# Tuning a minibinder against dephospho-CoA kinase

The target is dephospho-CoA kinase from the Parcubacteria group: MVIGITGTTGAGKDTIADYLKTLGFAYHSLSDIIRDECAKKNIPLDRDNLIAMGNELRGKLGPGVLGKLTAEKIQNLGETKAIAVSIRNPAEVAELKKMPGFFLISVDAPIDIRYNRIKTRGRIEDSVTFEKFKAQEETELAGSANQQQLNNVMTLADFRIKNDETFENLHRRVDEILKKT

The starting binder has 69 residues: MPPPTFRNEVEKFLFLAAREYYRENGISDKTDEEVLAFAREIYARLFGGNADELTAEDLAAIFAYLDSL

This is the structural model for those sequences.
């Protein structure tokens, strides 16, 4: 069983991944392929170099290459339970779906929920009065062309979680999904 | 390591959001200095380094940018 996890920043992707790890799932990020390639070539792991390497791999070997290489890695390790994160485009999903029993979970939440989660988990300083949560419905209409790749990945999800409540709700939703598979 | 010093609440939130981005993409080896550098890049890109508060529009811009990466 291999589970892809996608969704918006701060919606709970890592909470789902961490829960699945406690159930014995091995963790794989598609960005690990990029980091491994940079390290092999003695290229520093700063963000610009990682982006350039990802673009090179996709340009030379196709847009789904990171999904394909991640699937091969999971199969070569003989892992029966695995997680794939950092999925950026539909071609990566298509390569991962070639694995028997692969399915994709998407997670999203209202912008104010995402903001509060990031703040709460961060706990660097107390505080804040941020008083402008009222525009979240307007945010749904403000999508950019750059947002389109994530939206396209999320439409390919086999299970969709809209997380508007607590972390405990995410664990329960994952349990429900696992019962159906 | 001492905690990062933030210019204002906008930079502080951008640091937290940048760290969340790295965590959610399985990137676990960034120092606080590297996370702050990314946060400052976002701050310059989206706001010219000049925002003193976060509005709902600013949050939408931050999340749209991070979600596009």
């Amino acid at each position: 069983m291999v589970i892809g996890i996608t969704g918006t920043t701060g919606a709970g992707k890592d909470t789902i991944a961490d829960y699945l790890k406690t159930l014995g799932f091995a963790y794989h990020s598609l960005s690990d392929i990029i980091r491994d390639e940079c390290a092999k070539k003695n290229i520093p792991l700063d963000r610009d170099n990682l982006i350039a390497m990802g673009n090179e791999l996709r340009g030379k070997l196709g847009p789904g290459v990171l999904g394909k290489l991640t699937a091969e890695k999971i199969q070569n390790l003989g892992e029966t339970k695995a997680i794939a994160v950092s999925i950026r485009n539909p071609a990566e999903v298509a390569e991962l779906k070639k694995m028997p029993g692969f399915f994709l979970i998407s997670v999203d939440a209202p912008i104010d929920i995402r903001y509060n989660r990031i703040k709460t988990r961060g706990r660097i300083e107390d505080s804040v009065t941020f008083e402008k949560f009222k525009a979240q419905e307007e945010t749904e209409l403000a999508g950019s062309a750059n947002q389109q790749q994530l939206n396209n990945v999320m439409t390919l999800a086999d299970f969709r979680i809209k997380n508007d409540e607590t972390f405990e709700n995410l664990h329960r939703r994952v349990d429900e999904i696992l019962k159906k598979t | 390591m001492p905690p990062p010093t933030f210019r204002n609440e906008v930079e502080k939130f951008l640091f937290l959001a940048a760290r969340e981005y790295y965590r959610e993409n399985g990137i676990s080896d960034k120092t606080d200095e590297e996370v702050l550098a990314f946060a400052r890049e976002i701050y310059a890109r989206l706001f010219g380094g000049n925002a003193d508060e976060l509005t709902a529009e600013d949050l939408a811009a931050i999340f749209a940018y991070l979600d596009s990466l």

The site combines a hydrophobic patch (target I111, Y115 and I118), a backbone-rich stretch (target T8 to K13) and several arginines. The binder's first and third helices supply most contacts, while its second meets target R47.

Every structure and outcome here is a computed prediction, plausible but untested. Each candidate mutates the running best, initially the starting binder.

## F13Y and F38G

Problem: Binder F13 rests against target Y115 and I118, and binder F38 against target R47. What is the verdict on F13Y with F38G?

Solution: Strongly detrimental, by prediction. No reliable pose emerges, so contacts cannot explain why. Burying a hydroxyl may be costly, or glycine may loosen the second helix.

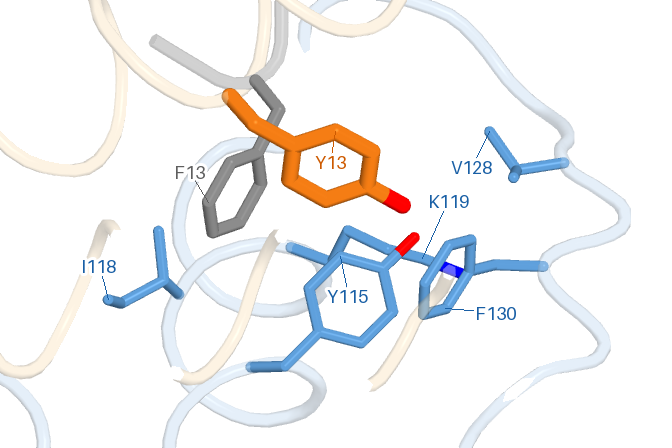
F13Y is overlaid on the earlier pose near target Y115 and I118, with the old side chain gray, the new one orange and target residues blue. The close-ups each come from a single predicted structure, whose polar contacts are dashed; some don't hold up in repeat predictions, and the text doesn't count them.

## I27E

Problem: Binder loop residue I27 grazes target S31 and R35. What does I27E mean for target engagement?

Solution: Engagement is predicted to strengthen. Binder E27 forms a salt bridge with target R35, and binder L54 gains contact with target V128. Charge pairing probably suits this polar spot. This becomes the running best.

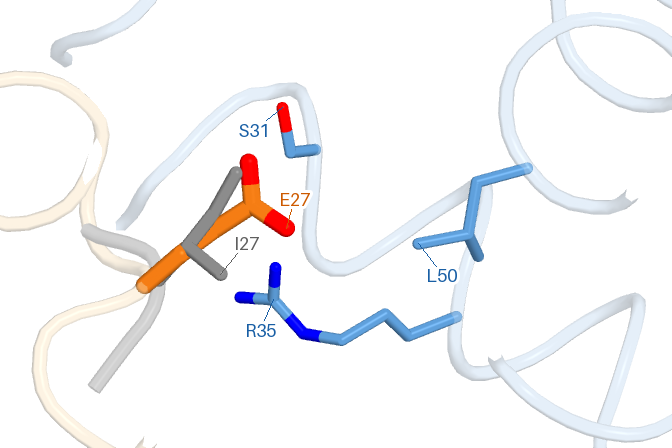
I27E is shown beside target S31, R35 and L50.

## E27A and E53I

Problem: Binder E27 pairs with target R35, while binder loop residue E53 brushes target T129. Does E27A with E53I make a better binder?

Solution: No, it is predicted worse. The salt bridge disappears, isoleucine finds no lasting partner, and binder Y21 loses its hydrogen bond to target R88. This supports a useful acid at position 27 without isolating it.

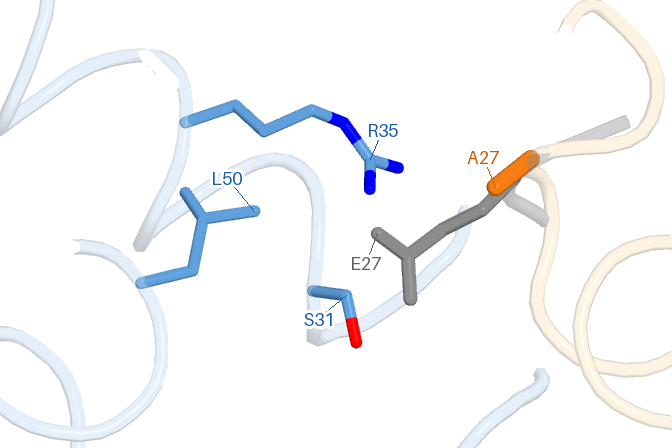
E27A is shown beside target S31, R35 and L50.

## F13E, A17G, F38L and L69E

Problem: Binder F13 contacts target Y115 and I118, with binder A17 skimming the latter. Binder F38 meets target R47, and the binder's L69 backbone hydrogen-bonds to target R88. What happens to affinity with F13E, A17G, F38L and L69E?

Solution: Predicted affinity falls sharply, leaving no dependable pose. Charge on the hydrophobic patch and glycine within a helix are plausible causes.

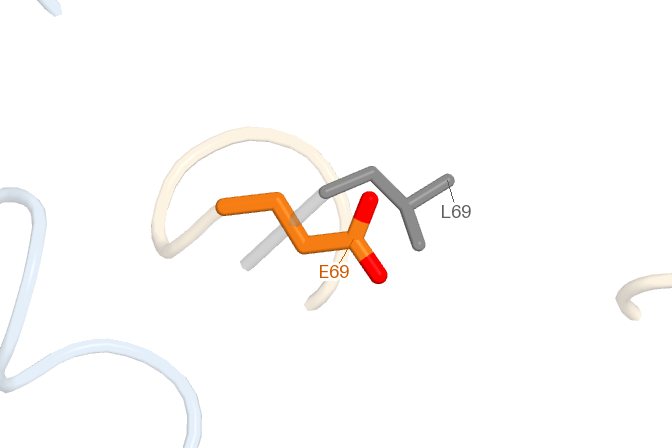
L69E is overlaid on the earlier pose, with no target residue near enough to draw.

## E9M, E24D, E41F and L66Y

Problem: Binder E9 and L66 touch target V128 and T9, respectively, while binder E24 and E41 form salt bridges with target K13 and R47. Are E9M, E24D, E41F and L66Y worth keeping?

Solution: No, predicted binding declines. Methionine shifts to target I124, and tyrosine still meets target T9. The shorter aspartate keeps its salt bridge but loses target T9, while phenylalanine contacts target R47 without pairing charges. Either loss could matter.

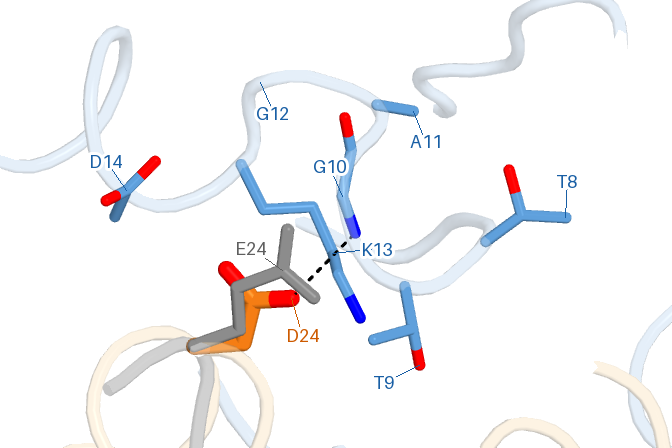
E24D is shown along target T8 to D14.

## R19K, E20D, E24R and N25V

Problem: In the binder's first helix, R19 grazes target R121, E20 and E24 pair with target R121 and K13, and N25 hydrogen-bonds to target S86. What is the verdict on R19K, E20D, E24R and N25V?

Solution: Highly detrimental to predicted binding. Without a trustworthy pose the cause is uncertain, though repulsion between the new arginine and target K13 is a reasonable suspect.

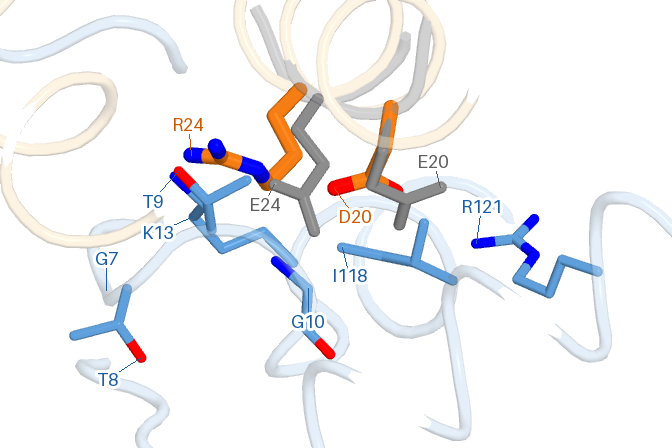
E24R and E20D are overlaid on the earlier pose near target G10, K13 and R121.

## E24S and E41Y

Problem: Binder E24 pairs with target K13 and hydrogen-bonds to the target's G10 backbone; binder E41 pairs with target R47. How do E24S and E41Y affect engagement?

Solution: Weaker engagement is expected. Serine hardly reaches the target, and tyrosine makes no stable contact. Losing these salt bridges probably hurts, though their shares are unknown.

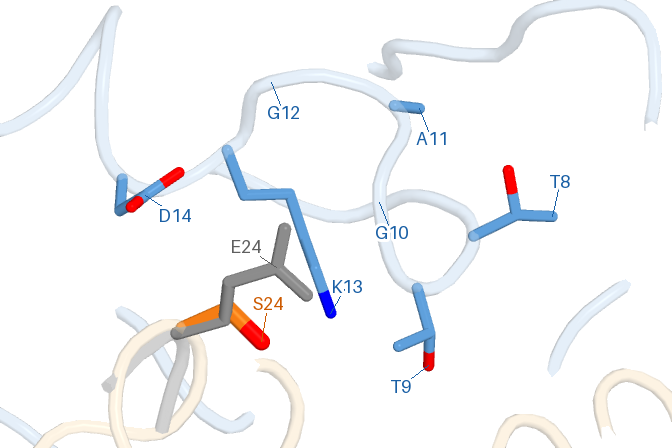
E24S is shown with target G10, K13 and D14.

## L16F and L59V

Problem: Binder L16, in the first helix, lies against target G122 and I124. Binder L59, in the third, meets target Y115 and F130. Do L16F and L59V make a better binder?

Solution: Yes, it is predicted better. Phenylalanine covers target G122, while valine keeps leucine's partners and adds target I111. Either may improve the fit, and both enter the running best.

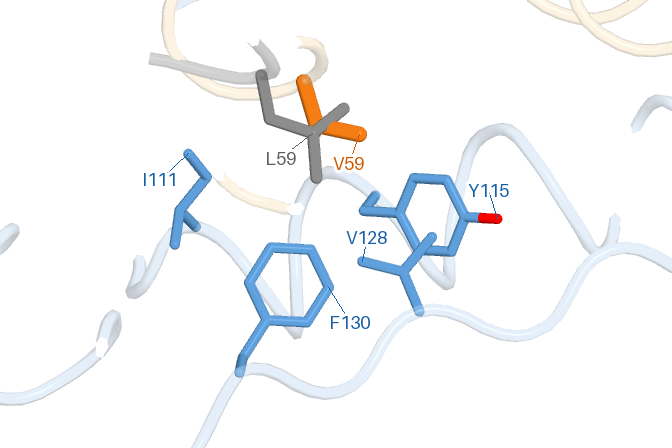
L59V is shown among target I111, Y115, V128 and F130.

## E20A and A60D

Problem: Binder E20 forms salt bridges with target R117 and R121, and binder A60 sits against target F133. What happens to affinity with E20A and A60D?

Solution: Modelled affinity drops steeply. Alanine loses those bridges, and aspartate lies against target I111 and Q136. Removing a paired charge and placing another beside a hydrophobic residue may both be costly.

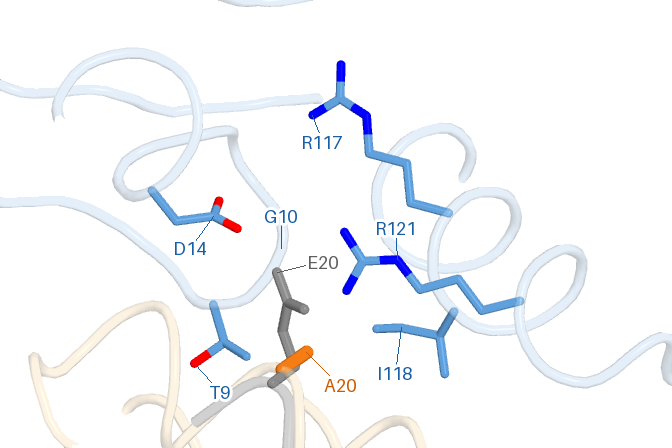
E20A is shown near target R117, I118 and R121.

## F16Q

Problem: Binder F16 lies over target G122. Is F16Q worth keeping?

Solution: No, predicted binding declines greatly. Glutamine only brushes target I118 and K119, and binder K12 and F13 lose target I124. This lone mutation suggests that position 16 needs hydrophobic surface.

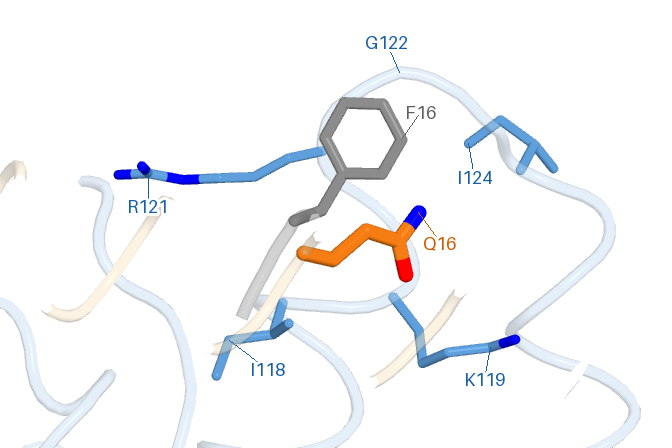
F16Q is shown near target I118, K119 and G122.

## L14I, R23E, G49D and D58N

Problem: Binder R23 pairs with target D14 and D18 but sits near the positive target R121. Binder L14, G49 and D58 make no persistent target contact. What is the verdict on L14I, R23E, G49D and D58N?

Solution: Beneficial, by prediction. Binder E23 now pairs with target R121, although it lies near the negative target D14, and binder F16 and R19 also settle against that arginine. The charge reversal is the likeliest contributor, but it is not isolated. All four mutations join the running best.

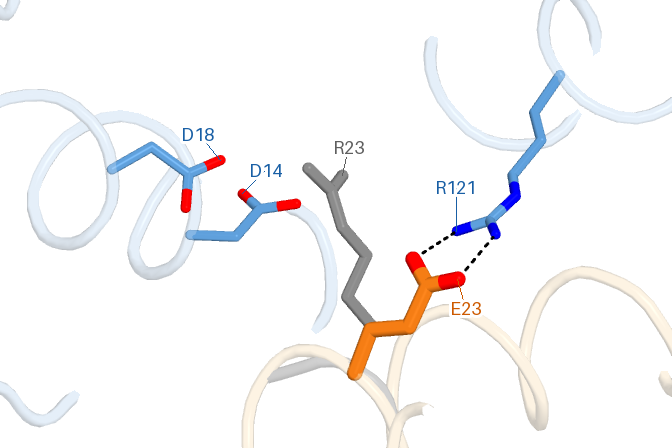
R23E is shown with target D14, D18 and R121.

## A56L and F63L

Problem: On the third helix, binder A56 touches target F130 and F133, while binder F63 nestles among target T9, I111, R114, Y115 and I118. How do A56L and F63L affect engagement?

Solution: Much weaker engagement is predicted. Binder L63 retains only target I111 and R114, while binder L56 meets target I111, F133 and Q136. Losing the ring may underfill the pocket, and extra bulk at 56 may displace the helix.

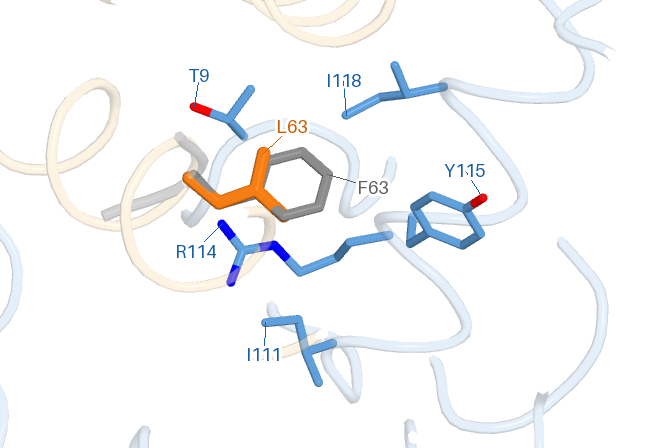
F63L is shown among target T9, I111, R114, Y115 and I118.

## F16V and E23R

Problem: Binder F16 contacts target R121 and G122, and binder E23 pairs with that arginine. Do F16V and E23R make a better binder?

Solution: No, it is predicted worse. Valine keeps those partners and adds target I118, but binder R23 faces target R121 with a like charge. Repulsion is a plausible cause, though the missing ring may contribute.

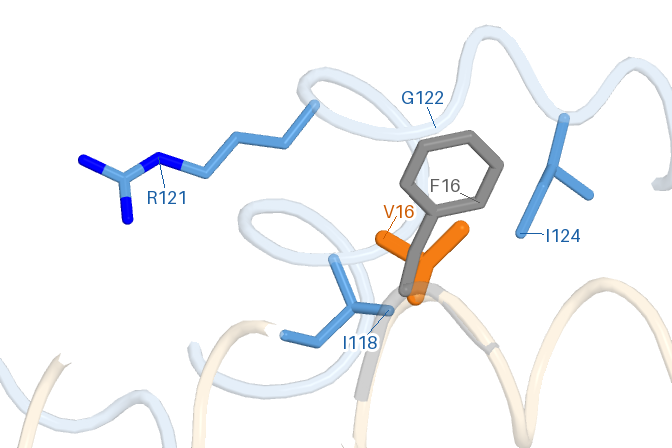
F16V is shown near target I118, R121 and G122.

## A56D and V59L

Problem: Binder A56 meets target F130 and F133, and binder V59 meets target I111, Y115 and F130. What happens to affinity with A56D and V59L?

Solution: Computed affinity falls sharply. Aspartate hydrogen-bonds to the target's F133 backbone and leucine contacts target Y115 and V128, but both lose target F130. Earlier designs accommodate this leucine, so suspicion leans toward the charge beside aromatic rings.

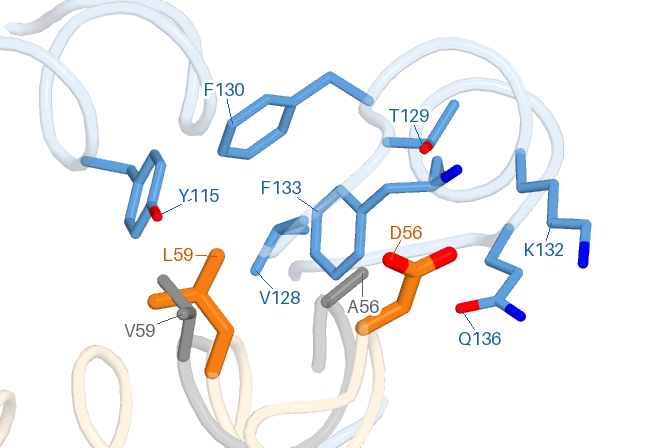
A56D and V59L are shown with target Y115, F130, K132 and F133.

## A17F

Problem: Binder A17, in the first helix, sits against target I118. Is A17F worth keeping?

Solution: No, predicted binding declines severely, and no convincing pose remains. The ring probably cannot fit where the helix approaches the target so closely.

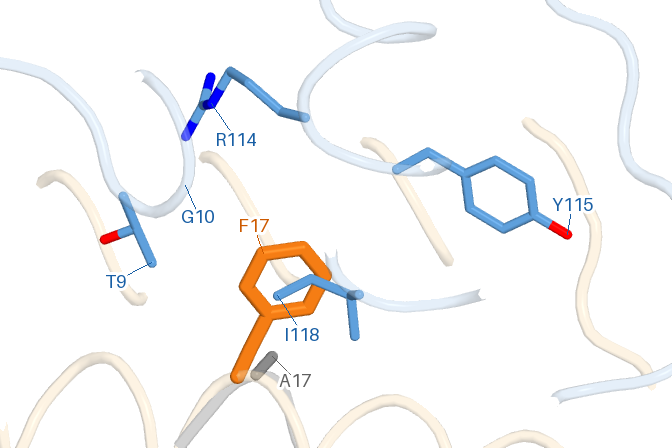
A17F is overlaid on the earlier pose near target T9, R114 and I118.

## What the target wants

The overall best is the candidate that adds L14I, R23E, G49D and D58N to I27E, L16F and L59V. It is predicted to bind far better than the start.

Its sequence is: MPPPTFRNEVEKFIFFAAREYYEENGESDKTDEEVLAFAREIYARLFGDNADELTAENVAAIFAYLDSL

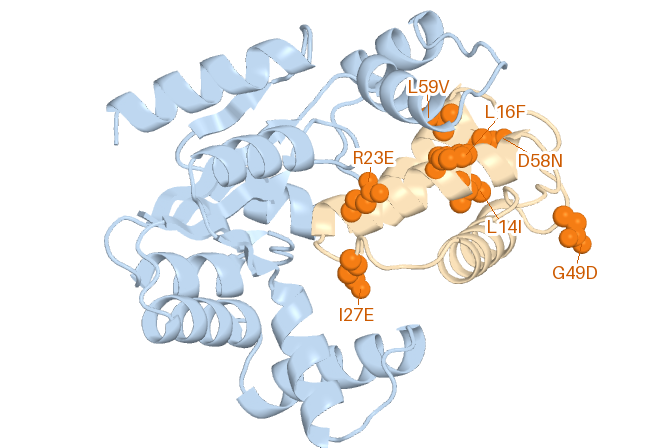
The final complex shows the target in pale blue, the binder in pale orange and the mutated side chains as orange spheres.

The predictions favor a closely fitted hydrophobic face: binder F13 and F63 against target Y115 and I118, a nonpolar residue at 16 over target G122, and a compact one such as valine at 59. They favor alanine at binder position 17 and, less certainly, at 56 and 60.

Around that face, they favor glutamates: binder E20 and E23 toward target R121, E24 toward target K13, and E41 toward target R47. An acidic loop near target R35 also appears useful, although binder D29 rather than E27 makes that bridge in the final model.

Much of this evidence comes from combined mutations. The clearest predicted things to avoid are bulk at binder position 17 and a polar residue at 16, followed by charges on the hydrophobic face and removal of the paired acids.